# Minibinder design against phosphopantetheine adenylyltransferase

The target was phosphopantetheine adenylyltransferase from Actinomycetes, an enzyme of coenzyme A biosynthesis. Its binding site combined helical surface with nearby strands and loops.

Target sequence: MRIAVCPGSFDPLTLGHVDVVRRARTMFDEVVVVVAHNAAKRALLDVDERVELAAGALADVDGVRVLATSGLLADAVRELGACAVVKGLRGGADVDAEVPMALMNRHLSGVETVFVLGDPALSHIASSLVKDVARHGGPIEDLVPAPVAAAVRRALAAQGQQRGPADAGARRGGDGR

Starting design, a 63-residue minibinder: GISEEQKEEFIELLLEFSEPLLKAFREYNEEFTEEVDVNDEEAMRELYEEHFDDFLFFVQYPD

This is the structural model for those sequences.
């Protein structure tokens, strides 16, 4: 049984991430999406929510599991009996950084990194781009799964409520508030 | 955790690829603003030691 791990923060999960996992499943009997918790970096979405959203988005793909970790990827690889780390290789992405990261992950875990080429239309859409677009009121429904878009908008709206309405400007729409 | 020997080996790998790794790390962590000469091995070693957990996490879970 050949098991691959697909690691990341997935904050948020993108259509590029989903595409990579689907493609990896054609090469491995099981793909485990490993959602990392990084206490040193503020996430938009809680780790439990990121796990739930990924599991929902991939529910129609047999042989996919989602779990969270705050530990080493190498430990997850050993506990799962995984034979590979799988990552997407972005269009226009510089392989100069991906190669050393793969070598370091081989050093830590003992397994190779397999790169899949994503759909050019989805080219591993960056989570930071999704957040920037959403913060500026732009559409994200073509970048992420629908439940993810809703979660991102809810998380951003919650941040705005903590600050309260700004009092500048005569056109302040009092109403509907 | 990793052993001290594994940590030393990891830092040697980081040093070998400082320029592409640091460029990618700055894109990953926009709050990281330290300026350093990537050709100054002593300065780079100090940077990797000071921020070891961040680079270890980044390599495993870059986004």
């Amino acid at each position: 049984m050949r098991i691959a791990v697909c690691p990341g923060s997935f904050d948020p999960l993108t259509l590029g991430h989903v595409d990579v996992v689907r493609r990896a499943r054609t090469m491995f009997d099981e793909v485990v999406v490993v959602v990392a918790h990084n206490a040193a970096k503020r996430a938009l979405l809680d780790v439990d929510e990121r796990v739930e959203l990924a599991a929902g988005a991939l529910a129609d793909v047999d042989g996919v599991r989602v779990l969270a970790t705050s530990g080493l990827l190498a430990d997850a690889v050993r506990e799962l009996g995984a034979c590979a780390v799988v990552k997407g290789l972005r269009g226009g992405a510089d392989v100069d950084a991906e190669v050393p990261m793969a070598l370091m992950n081989r050093h830590l875990s003992g397994v190779e990194t397999v790169f899949v080429l994503g759909d050019p239309a989805l080219s591993h859409i960056a989570s930071s781009l999704v957040k920037d677009v959403a913060r500026h009121g732009g559409p994200i429904e073509d970048l992420v799964p629908a439940p993810v878009a809703a979660a991102v908008r809810r998380a951003l709206a919650a941040q705005g409520q903590q600050r309260g309405p700004a009092d500048a400007g005569a056109r302040r729409g009092g109403d509907g508030r | 955790g990793i052993s001290e020997e594994q940590k030393e080996e990891f830092i040697e790998l980081l040093l070998e690829f400082s320029e592409p790794l640091l460029k990618a790390f700055r894109e990953y962590n926009e709050e990281f603003t330290e300026e350093v000469d990537v050709n100054d091995e002593e300065a780079m070693r100090e940077l990797y030691e000071e921020h070891f957990d961040d680079f270890l996490f980044f390599v495993q879970y870059p986004d």

The binder's first helix lay along the target stretch from D96 to L108, while its second helix and tail reached toward target P7, A36 and L73. All structures and binding outcomes here were computed, not measured. Each trial altered the current lead and was compared with it; changes always refer to binder residues.

## Trial 1: Y61F

For Y61F, the predicted binding verdict was neutral, and the starting design remained the lead. In the binder's tail, Y61 had nestled among target P7, A36, T69 and L73 and hydrogen-bonded to the backbone of G71 and L73. Phenylalanine lost those bonds but kept the nonpolar contacts and added target G8, suggesting that the hydroxyl was dispensable.

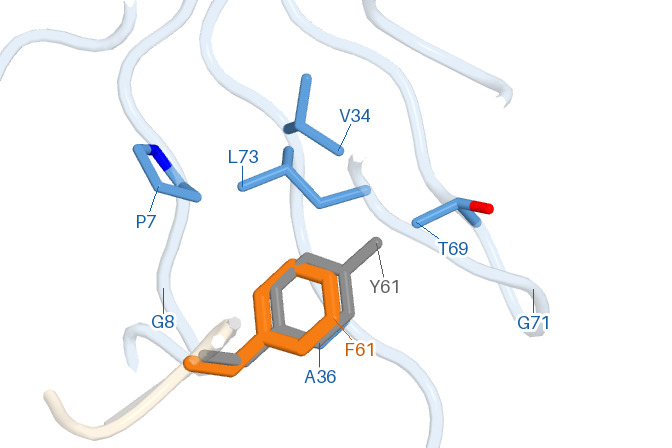
Y61F beside target P7, A36, T69, G71 and L73, with the old side chain gray, the new one orange and target residues blue. The close-ups each come from a single predicted structure, whose polar contacts are dashed; only those that persist from model to model count as bonds in the text.

## Trial 2: Q60I

Variant Q60I was modelled as a severely compromised binder and was dropped. On the second helix, Q60 had rested against target L72, L73 and L108 and hydrogen-bonded to the L73 backbone. The variant could not be placed reliably. Isoleucine cannot make that side-chain bond, and its branching near the backbone may also have fitted poorly.

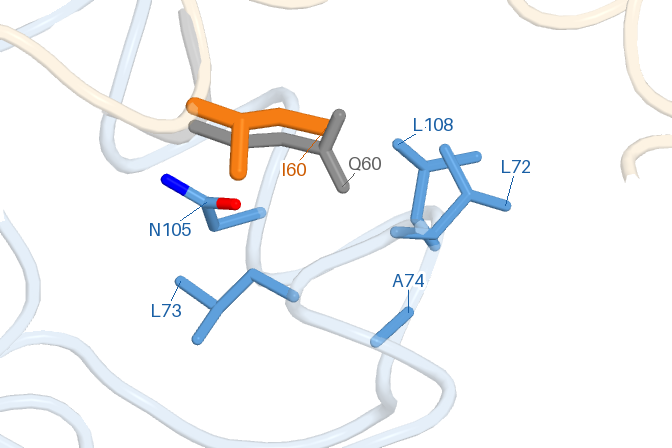
Q60I with target L72, L73, A74, N105 and L108.

## Trial 3: F17V

The predicted interaction with the target suffered under F17V, so the lead stood. F17, on the first helix, had covered target P100 and L103; the smaller valine reached only P100. Binder L21 also lost target P100 and M104, so the ring may have helped seat this part of the helix.

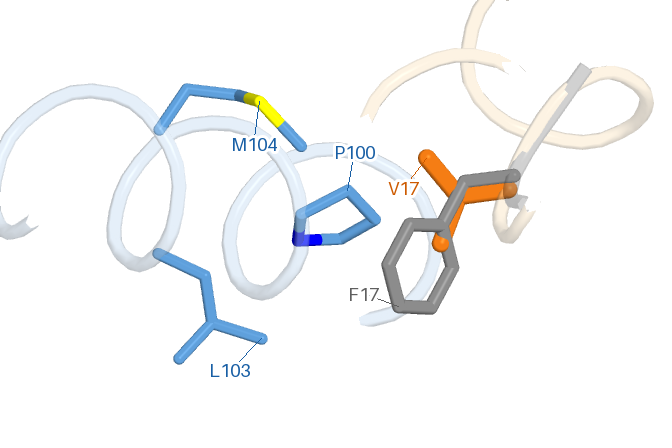
F17V with target P100, L103 and M104.

## Trial 4: L13I, L21Y, L56I and Y61N

The computed verdict on L13I, L21Y, L56I and Y61N together was strongly unfavorable, and none was kept. The model found no dependable binding position. Binder L13 had touched target M104 and H107, L21 had met P100 and M104, and L56 had met L72. Removing the Y61 ring from its pocket was a plausible cause, but was not tested separately.

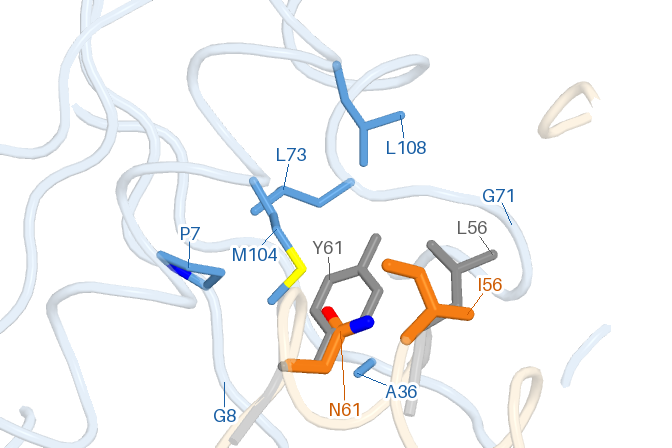
Y61N and L56I with target P7, A36, G71, L73, M104 and L108.

## Trial 5: E31D

Variant E31D was predicted to bind about as well as the current lead and was not adopted. E31, in a binder loop, had formed a salt bridge with target R42. The shorter aspartate made no lasting contact, which suggested that the bridge contributed little.

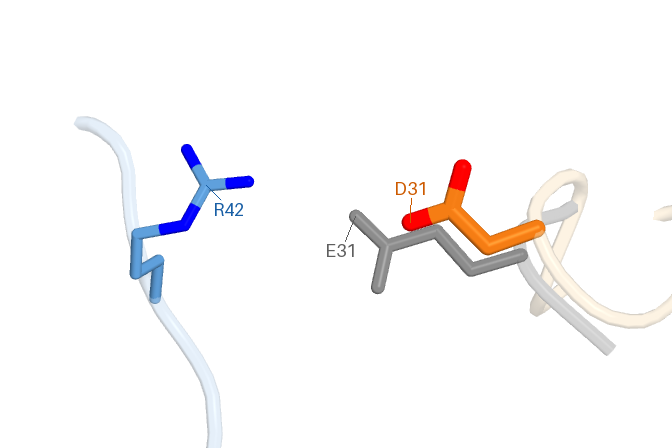
E31D with target R42.

## Trial 6: E9K

The modelled interaction was essentially unaffected by E9K, and the lead stayed. E9, on the first helix, had both leaned against target H107 and hydrogen-bonded to it. Lysine kept the contact without the bond, so neither that bond nor the negative charge appeared necessary.

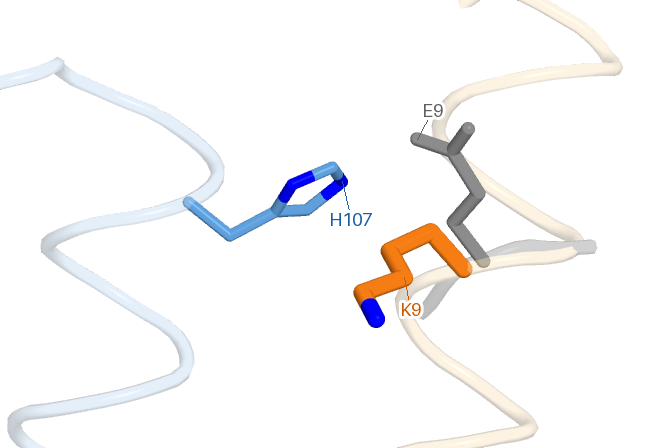
E9K with target H107.

## Trial 7: E9R

For E9R, the predicted verdict was neutral, leaving the lead in place. Like lysine, arginine lay against target H107 without glutamate's hydrogen bond. Binder P62 also lost target M101, at no evident cost. Position 9 seemed to accept long side chains of either charge.

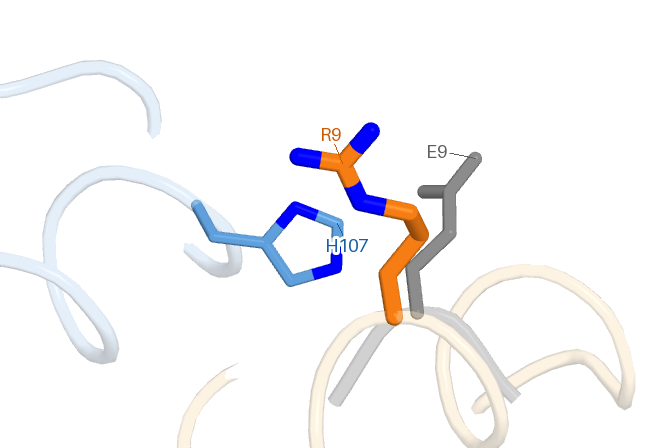
E9R with target H107.

## Trial 8: I2L

Variant I2L was modelled as an improved binder and became the current lead. Near the binder's N-terminus, I2 had only grazed target L72. Leucine settled against both L72 and L108, probably because branching farther from the backbone let it cover this hydrophobic patch better.

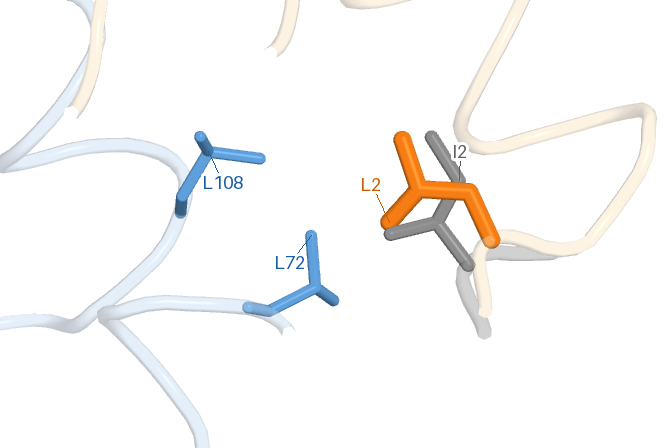
I2L with target L72 and L108.

## Trial 9: L13Y, E27Y, Y28W and Q60V

The predicted interaction suffered badly with L13Y, E27Y, Y28W and Q60V, which were discarded. No reliable complex emerged. On the first helix, L13 had contacted target M104 and H107, E27 had sat near the like-charged D94, and Y28 had brushed K41. Valine at 60, like isoleucine earlier, could not bond to the target L73 backbone. That might have sufficed, though the other changes could have contributed.

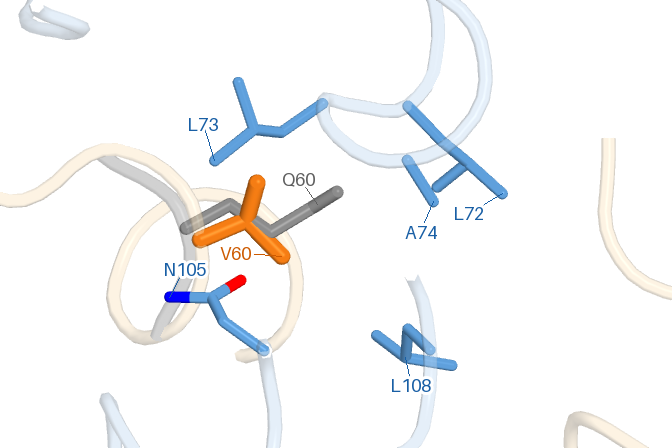
Q60V with target L72, L73, A74, N105 and L108.

## Trial 10: L13M

For L13M, the computed verdict was favorable, and this variant became the current lead. Methionine kept leucine's contacts with target M104 and H107 and extended to L103. Its flexible, unbranched chain probably followed the target helix more closely. Elsewhere, binder P62 shifted from target M101 to K87.

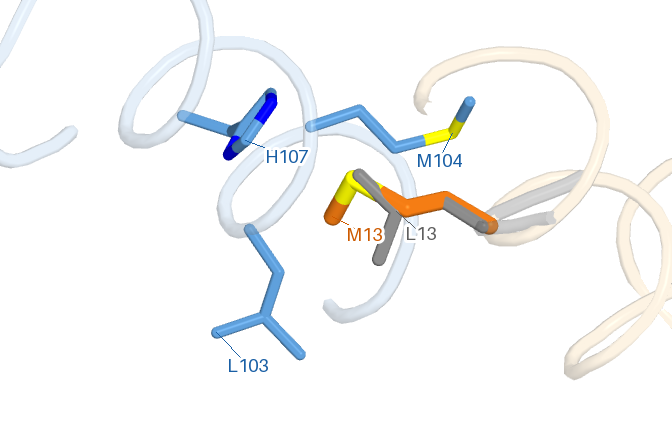
L13M with target L103, M104 and H107.

## Trial 11: D63Q

Variant D63Q matched the current lead in predicted binding and did not replace it. The binder's last residue had only skimmed target H17, S127 and S128. Glutamine formed a hydrogen bond to target S9, while binder M13 lost L103, so the gain and loss may have cancelled.

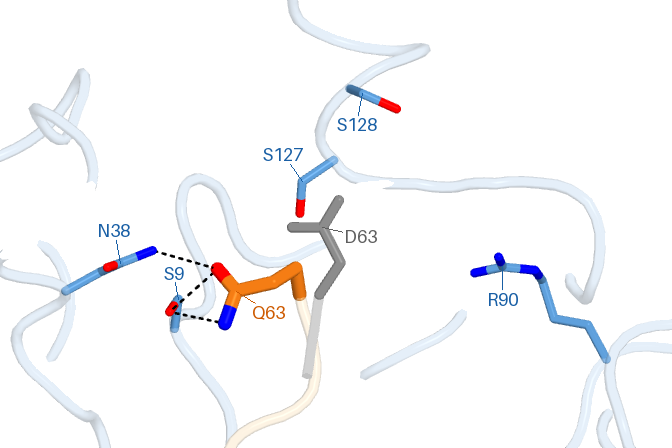
D63Q with target S9, N38, R90, S127 and S128.

## Trial 12: N29F

The modelled interaction was largely unaffected by N29F, and the lead was retained. Loop residue N29 had no regular partner, whereas phenylalanine lay against target K41. Binder D63 also gained hydrogen bonds with target H17 and S128. The contacts did not explain why these additions brought no benefit.

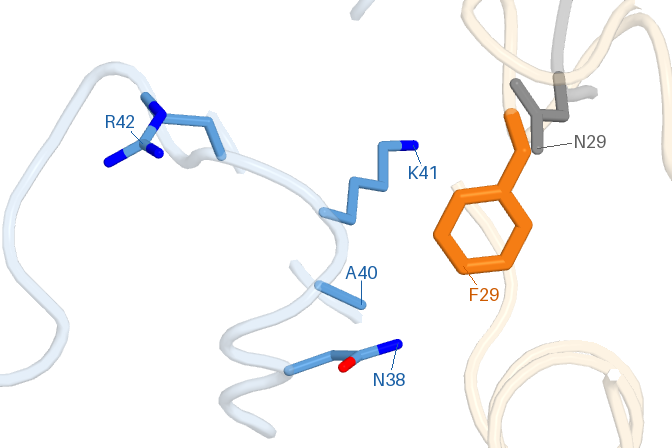
N29F with target N38, A40, K41 and R42.

## Trial 13: E9H, V59L, Q60I and P62L

The predicted verdict on E9H, V59L, Q60I and P62L was strongly unfavorable, and the set was rejected. Its placement on the target was uncertain. Binder E9 had bonded to target H107, and P62 had touched K87. V59, on the second helix, had contacted target M101 and M104, its backbone bonding to N105. Q60I, very damaging alone, was the likeliest cause, leaving the other changes hard to judge.

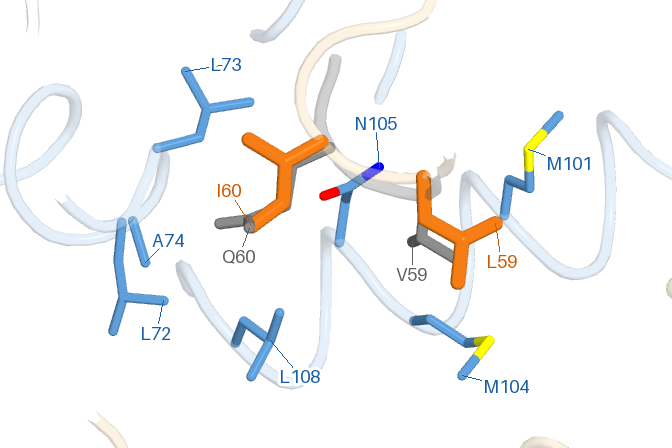
Q60I and V59L, with the variant laid onto the earlier design's pose, beside target L72, L73, M101, M104 and N105.

## Trial 14: N29F, E30P, Y61F and D63Q

The variant combining N29F, E30P, Y61F and D63Q was predicted to be an improved binder and became the current lead. Loop positions 29 and 30 had no persistent target contact before or after. F61 kept the pocket formed by target P7, G8, A36, T69 and L73 without tyrosine's hydrogen bonds, and the Q63 backbone bonded to target H17.

The contacts offered no clear explanation. N29F, Y61F and D63Q had each been neutral alone. Proline might have stiffened the loop, but E30P was never isolated, so no single change could be credited.

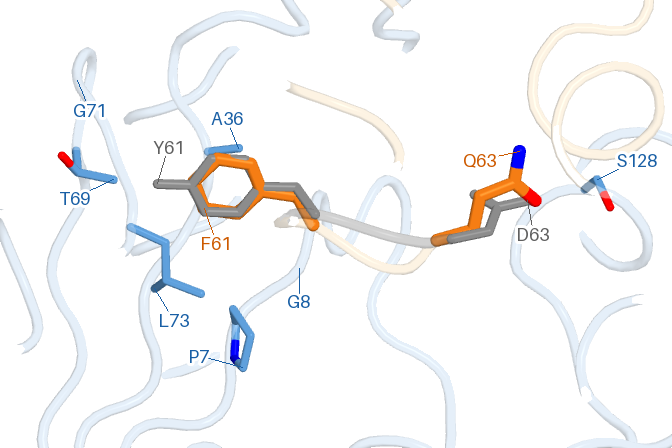
Y61F and D63Q with target P7, G8, A36, T69, L73 and S128.

## Trial 15: F10V

The computed interaction suffered with F10V, which was not kept. On the first helix, F10 had spanned target M104 and L108, but valine reached only L108. Binder F17 regained target L103, apparently too little to offset the lost hydrophobic cover.

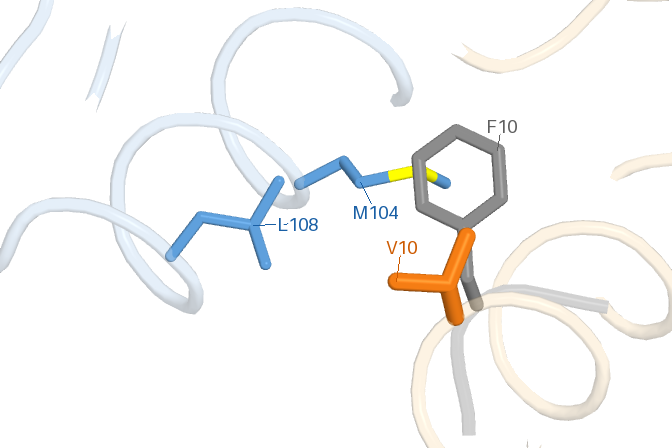
F10V with target M104 and L108.

## Trial 16: F17W, K23F, E31D and P62L

For F17W, K23F, E31D and P62L together, the predicted verdict was unfavorable, and the lead stood. W17 still met target P100, F23 firmed up a marginal contact with A93, and D31 lost a faint one with R42.

P62 had touched target P7 and K87 and shared a backbone hydrogen bond with S9. Leucine instead met target M101 and bonded through its backbone to K87. Binder Q63 traded its bond to target H17 for contact with K87, and L21 regained M104. The rearranged tail may have been costly, though the trial did not isolate it.

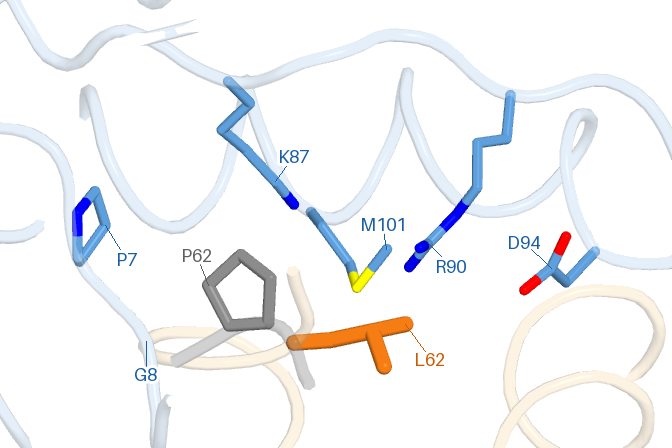
P62L with target P7, G8, K87, R90, D94 and M101.

## Trial 17: F10Y, L21H, F29E and E31F

The variant carrying F10Y, L21H, F29E and E31F was modelled as a severely compromised binder and was dropped. Y10 kept target M104 and L108, but brought a hydroxyl to that nonpolar patch. H21 lost target P100, F31 lost a slight contact with R42, and Q63 no longer bonded to H17.

A salt bridge from E29 to target K41, renewed contact between F17 and target L103, and relief of the like-charge pairing of E27 with target D94 did not compensate. Added polarity at 10 or 21 was a possible, unproven cause.

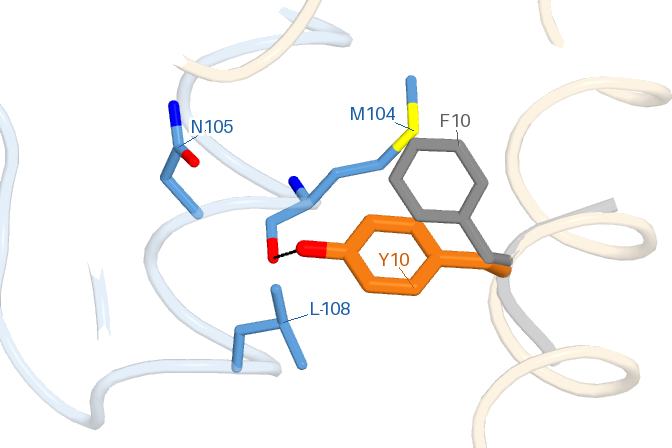
F10Y with target M104, N105 and L108.

## Final design

The best design came from trial 14 and carried I2L, L13M, N29F, E30P, Y61F and D63Q. It was predicted to bind far better than the start, with a confidently modelled interface.

Final sequence: GLSEEQKEEFIEMLLEFSEPLLKAFREYFPEFTEEVDVNDEEAMRELYEEHFDDFLFFVQFPQ

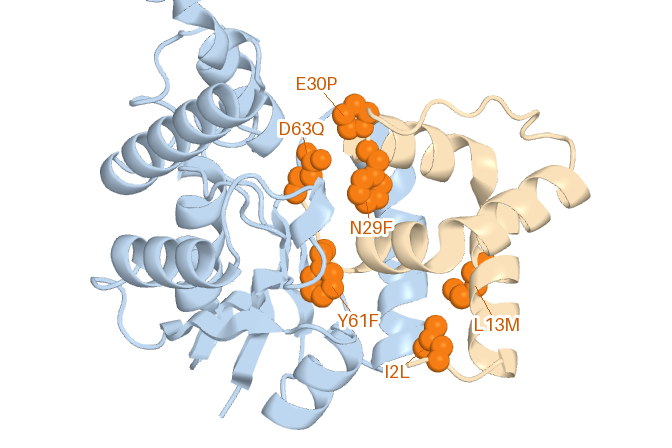
The final complex, with the target pale blue, the binder pale orange and side chains that differ from the start as orange spheres.

## What the target wants from a binder

The predictions favored hydrophobic cover of the target surface from P100 to L108: phenylalanine at binder positions 10 and 17, methionine at 13, and leucine at 2 to bridge target L72 and L108. Binder L14, L21 and L56 through V59 supplied further contacts, though none was varied alone.

Toward the tail, the models favored glutamine at 60, bonded to the target L73 backbone. The pocket by target P7 and A36 accepted phenylalanine or tyrosine at 61, and proline was the best-supported choice at 62. Positions 9, 29, 31 and 63 tolerated the single changes tried, and extra hydrogen bonds or salt bridges were no guarantee of better predicted binding.

The predictions argued against shrinking F10 or F17 to valine and, most strongly, against replacing Q60 with a branched nonpolar residue. Polar residues at 10, 21 and 61 were also suspect when they displaced hydrophobic ones or removed a ring, but that evidence came only from combined changes.